The target is A1i3orf (ymf43 protein) from Chlorellaceae.

Target sequence: MKNFKFYEWLGGLIDADGEFYISKSGYGSIEITMHIKEIQTLYFIKSECQGKVTLRKGVNVARWRLHKQEPLIETLTKLLGNIRIAKRQIQYQKICKIYDIDYKIPHLLTYDNAWFSGFFTGKGCISINKTNFMAVISVSQKEKDILENIQYIFKGNISFDISLKIWIWQCNNFDCEYLLTYFEKNNILNPYKQAKIRGFKRFLFYKAQKYHLDPLKRKRLLHFIKKFNSIYSL

Starting nanobody, numbered sequentially along the chain: EVQLVESGGGLVQAGESLRLSCAASGSIYFAYYMGWYRQPPGKQREGVAAIEGFTRTEYAESVKGRFAISKANAKNTVYLQMNSLRPEDTAVYYCKVLLGPDSYWGQGTQVTVSS

All structures and binding effects described here are computed predictions that await experimental testing.

The Tyr29Gly/Arg56Leu variant alters two binder loops. Tyr29 in CDR1 rests against the target's His35 and Tyr232. Arg56 in CDR2 forms a salt bridge with target Glu19 and hydrogen bonds to the backbone of Ala16 and Gly18. The variant's affinity is estimated to be far lower than that of the starting design. No reliable binding mode emerges. Losing both a packing surface and a polar anchor is a plausible cause, though the two effects cannot be separated.

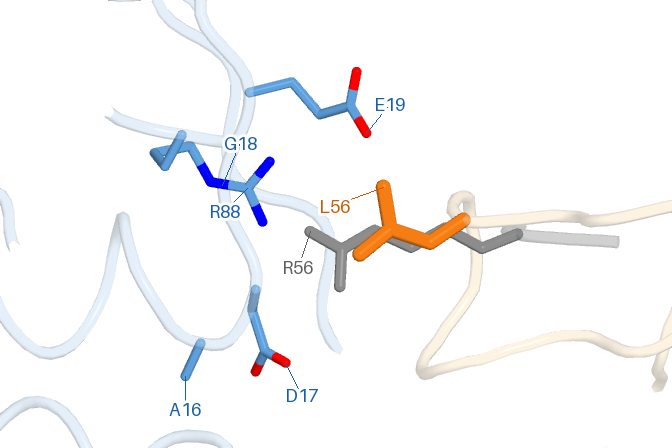
Arg56Leu is shown near target Ala16, Gly18 and Glu19, with the old side chain gray, the new one orange and target residues blue. The close-ups each come from a single predicted structure, whose polar contacts are dashed; the text counts only contacts that most of the models share.

Tyr29Phe/Gly100Phe removes the hydroxyl from the ring on target His35 and Tyr232, and adds a ring in CDR3, where Gly100 grazes target Cys125, Ser138, Ser140 and Ile168. This variant is expected to bind more weakly than the starting design. Its placement is uncertain, so crowding by a rigid ring at position 100 is only a conjecture.

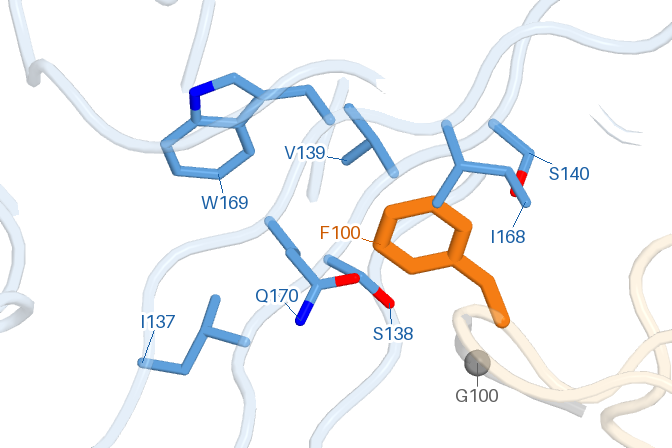
Gly100Phe is overlaid on the earlier pose, near target Ser138, Ser140 and Ile168.

Tyr29Thr/Phe30Trp changes two CDR1 neighbours that both touch target Tyr232, with Tyr29 also reaching His35. After these changes, the predicted affinity is far lower than at the start. The complex cannot be modelled with confidence. Threonine may offer too little nonpolar surface, or tryptophan too much bulk.

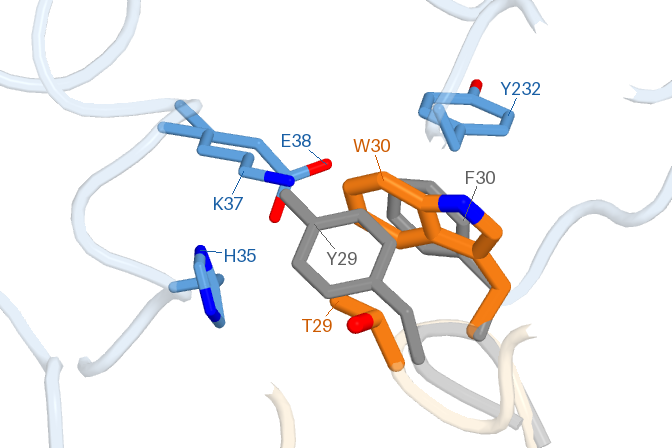
Tyr29Thr/Phe30Trp is overlaid on the earlier pose, beside target His35, Lys37, Glu38 and Tyr232.

Tyr29Leu/Tyr32Asn replaces two CDR1 tyrosines. The first lies on target His35 and Tyr232, while the second leans on target Lys123 and hydrogen bonds to Asp17 and the Ala16 backbone. Modelled in complex with the target, the variant seems a far stronger binder than the starting nanobody, and it becomes the working design. Leu29 keeps both packing partners, which suggests that an aromatic ring is unnecessary there. Asn32 only brushes target Gly122 and Lys123, and binder Tyr33 gains contact with target Lys142. Since hydrogen bonds are lost, the contacts do not readily explain so large a gain, and neither change can be credited alone.

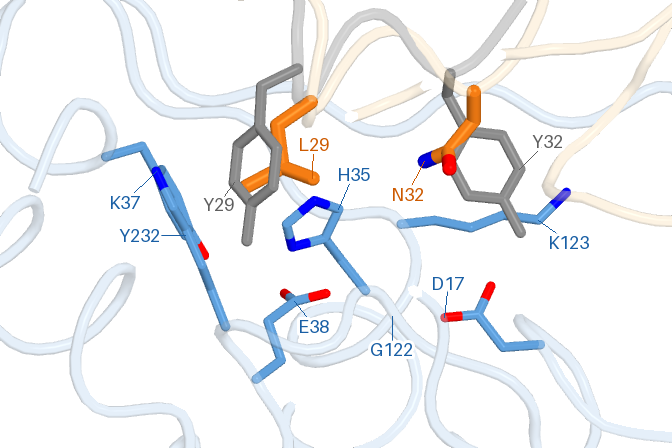
Tyr29Leu/Tyr32Asn is shown with target Asp17, His35, Lys123 and Tyr232.

Arg56Glu reverses a charge in CDR2. The arginine engages target Glu19 and the backbone of Ala16 and Gly18, but also sits near the positive Arg88 and Lys123. The variant's affinity is estimated to be lower than that of the working design. Glu56 forms salt bridges with target Lys87 and Arg88, yet it loses the backbone hydrogen bonds and faces the like charge of Glu19. The new ion pairs apparently fail to repay those costs.

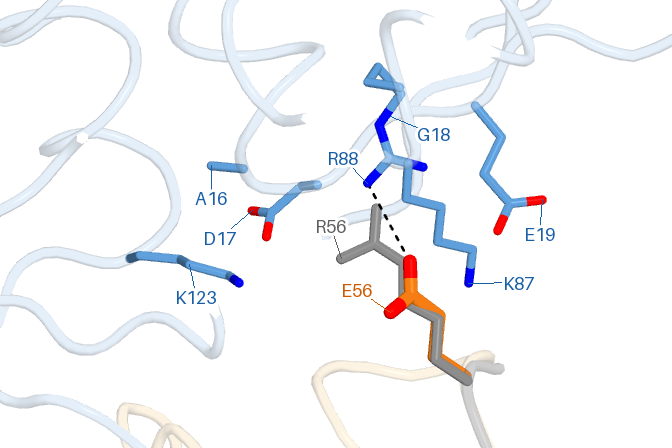
Arg56Glu is shown among target Glu19, Lys87, Arg88 and Lys123.

Leu98Asp changes a CDR3 residue nestled against target Leu164, Ile166 and Ile168. Binding is predicted to be much weaker than for the working design, and no dependable pose is found. A carboxylate among these nonpolar groups would probably have to shed water without gaining a polar partner.

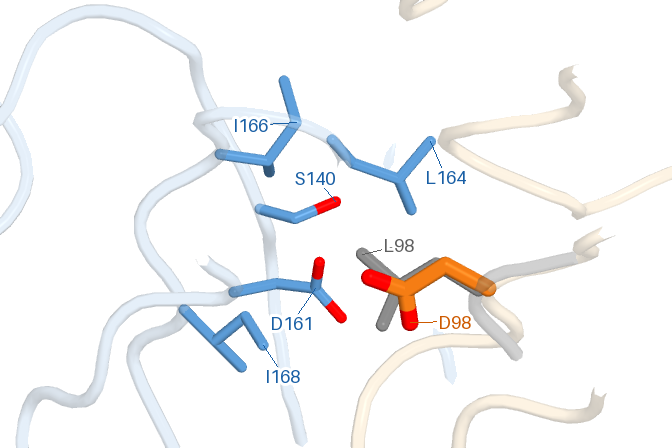
Leu98Asp is overlaid on the earlier pose, near target Asp161, Leu164, Ile166 and Ile168.

Gly100Gln adds a side chain where CDR3 only skims target Cys125, Ser138 and Ile168. After this change, the computed affinity is higher than that of the working design, and Gln100 is carried forward with Leu29 and Asn32. The glutamine lies against target Cys125 and Ser140, and hydrogen bonds to the Ser138 backbone and both serine side chains. Elsewhere, binder Phe30 reaches target Glu38 and binder Glu52 pairs with target Lys142, while Leu98 loses contact with target Leu164. A flexible amide likely suits this strand surface because it can reach previously unused hydrogen bonding groups.

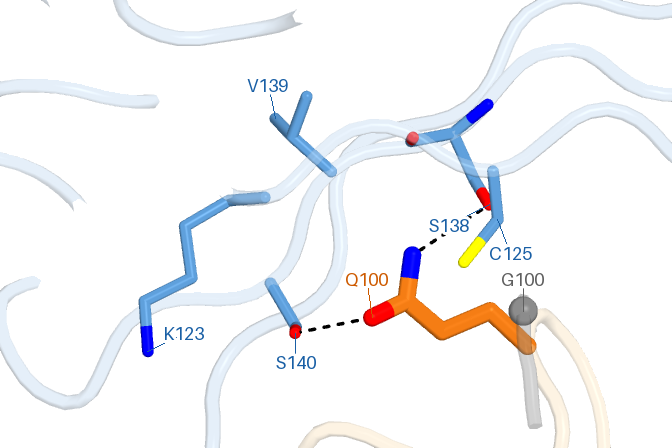
Gly100Gln is shown with target Cys125, Ser138 and Ser140.

Leu29Ile/Phe30Glu alters CDR1, where Leu29 now touches target His35 and Phe30 touches target Glu38 and Tyr232. In the modelled complex, the variant appears to be a stronger binder than the working design, and both changes are kept. Ile29 contacts target His35, Lys37 and Tyr232. Glu30 stays against Tyr232 and adds a salt bridge to target Lys196, while binder Pro101 loses contact with target Gln170. The broader packing, the new ion pair or both may account for the gain.

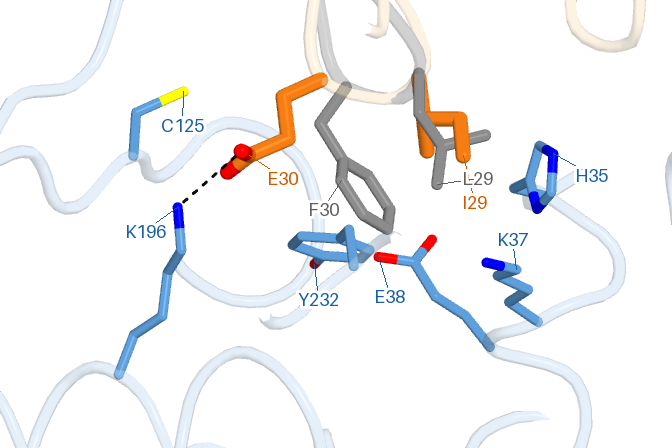
Leu29Ile/Phe30Glu is shown with target His35, Lys37, Lys196 and Tyr232.

Tyr33Arg/Ser103Tyr spans CDR1 and CDR3. Tyr33 hydrogen bonds to target Lys123 and rests on Ser140, Lys142 and Ile166, while Ser103 hydrogen bonds to target Asp161. The variant's affinity is estimated to be far below that of the working design. Its contacts cannot be assigned reliably. Arginine may be repelled by the two lysines, and tyrosine may be too large for the serine's place.

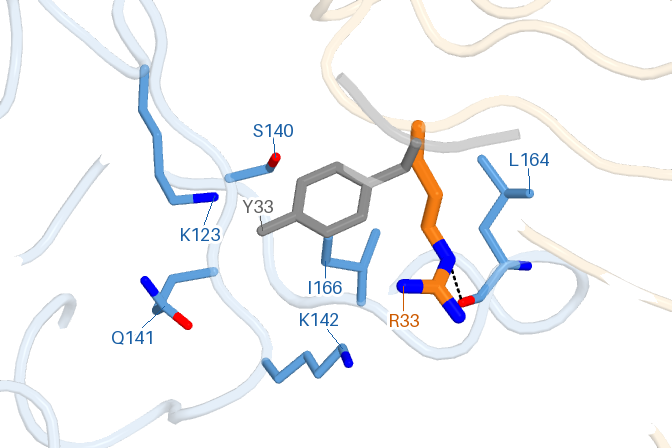
Tyr33Arg is shown near target Lys123, Ser140, Lys142 and Ile166.

Phe54Tyr/Ser103Ile adds a hydroxyl to the CDR2 ring covering target Thr33, Met34, His35 and Val61, and removes the one that bonds to target Asp161. The variant is expected to show weaker binding than the working design. Tyr54 keeps the same neighbours, and binder Thr55 gains contact with target Thr33. Ile103 touches Asp161 without a hydrogen bond. That loss is a plausible cause, although a cost from Tyr54 is not excluded.

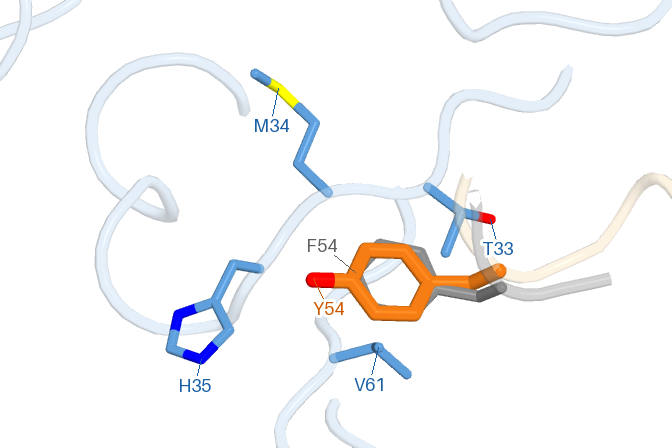
Phe54Tyr is shown against target Thr33, Met34, His35 and Val61.

Ser103Asn exchanges the hydroxyl that bonds to target Asp161 for an amide. After this change, the predicted affinity is far lower than that of the working design. Asn103 still bonds to Asp161, and binder Tyr33 and Leu98 gain nonpolar contacts around target Leu164. However, binder Glu52 loses its salt bridge to target Lys142, and Gln100 loses its bond to the target's Ser138 backbone and its packing against Ser140. The larger residue may shift the binder, preserving the local bond at the expense of others.

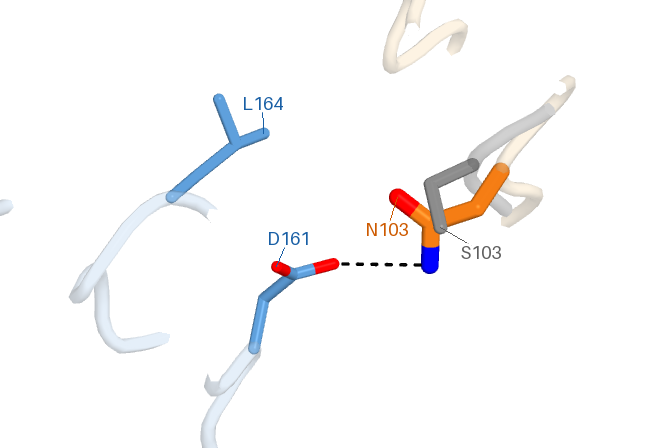
Ser103Asn is shown beside target Asp161 and Leu164.

Tyr33Phe/Leu98Ile removes the hydroxyl that bonds to target Lys123 and moves the branch point of the side chain touching target Ile168. Modelled with the target, the variant seems a much weaker binder than the working design. No convincing arrangement is obtained. The hydrogen bond, the shape of the leucine or both may matter, despite the chemical similarity of the replacements.

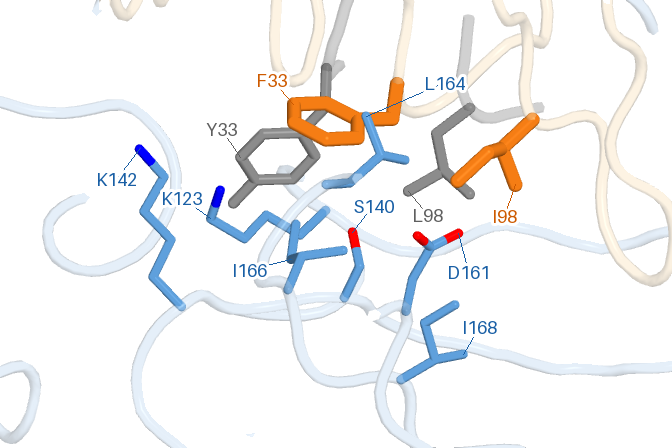
Tyr33Phe/Leu98Ile is shown with target Lys123, Lys142, Ile166 and Ile168.

Arg56Asn/Leu98Arg replaces the binder's partner for target Glu19 and the nearby backbone, along with the leucine on target Ile168. The variant's affinity is estimated to be far lower than that of the working design, and its pose is unresolved. Asparagine cannot supply the salt bridge, and a charge at position 98 probably suits the nonpolar patch poorly. Either could dominate.

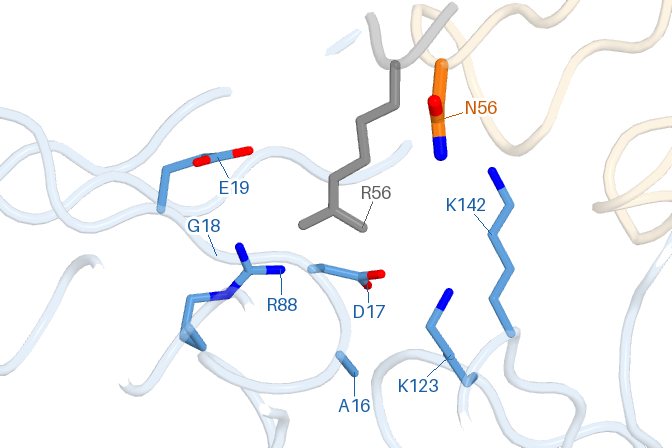
Arg56Asn is shown near target Ala16, Gly18, Glu19 and Arg88.

Glu52Ile puts a hydrocarbon side chain in place of the CDR2 carboxylate that pairs with target Lys123 and Lys142. The variant is predicted to bind far more weakly than the working design. There is no trustworthy pose to inspect, but removing a countercharge shared by two lysines is a likely reason.

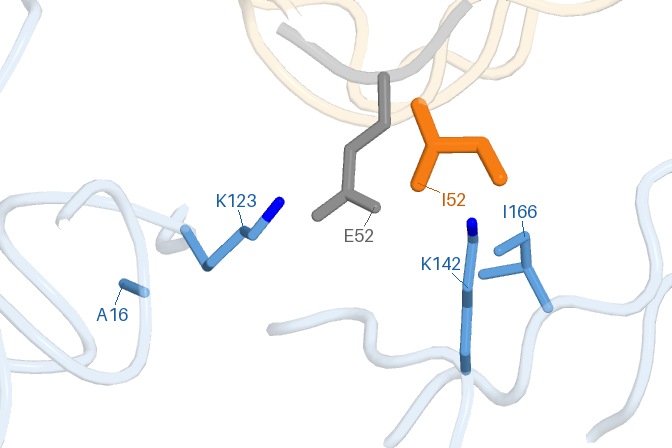
Glu52Ile is overlaid on the earlier pose, near target Lys123, Lys142 and Ile166.

The best design overall carries Tyr29Ile/Phe30Glu/Tyr32Asn/Gly100Gln. Its interface is modelled with confidence, and it is predicted to bind far better than the starting nanobody.

Final sequence: EVQLVESGGGLVQAGESLRLSCAASGSIIEANYMGWYRQPPGKQREGVAAIEGFTRTEYAESVKGRFAISKANAKNTVYLQMNSLRPEDTAVYYCKVLLQPDSYWGQGTQVTVSS

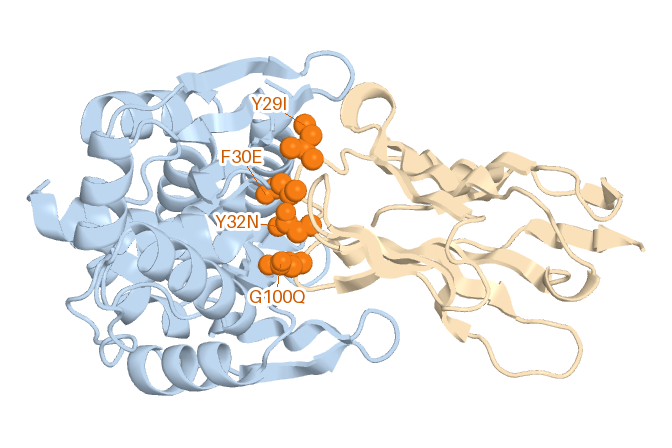
The whole final complex shows the target in pale blue and the binder in pale orange, with side chains that differ from the start as orange spheres.

For this target, the predictions favor a binder that meets each patch with matching chemistry. Single changes give the clearest guidance. They support an acid at binder position 52 for target Lys123 and Lys142, and arginine at 56 for Glu19 and the adjacent backbone. In CDR3 they support leucine at 98 for the nonpolar patch around target Ile168, glutamine at 100 for Ser138 and Ser140, and a small serine at 103 for Asp161.

Paired changes suggest, less firmly, a branched aliphatic residue at binder position 29 against target His35 and Tyr232, glutamate at 30 near Lys196, asparagine at 32, and tyrosine at 33 beside Lys123. Binder Phe54 covers the surface around target His35 and Val61. Other contacts are present but untested, including binder Glu58 with Lys142, binder Lys96 with Asp161, and framework Tyr37 and Trp105 with Ser163.

The predictions disfavor a charge at 98, a nonpolar residue at 52, loss of the arginine at 56 and larger side chains at 103. Even a change that keeps its own hydrogen bond is best judged by what happens across the whole interface.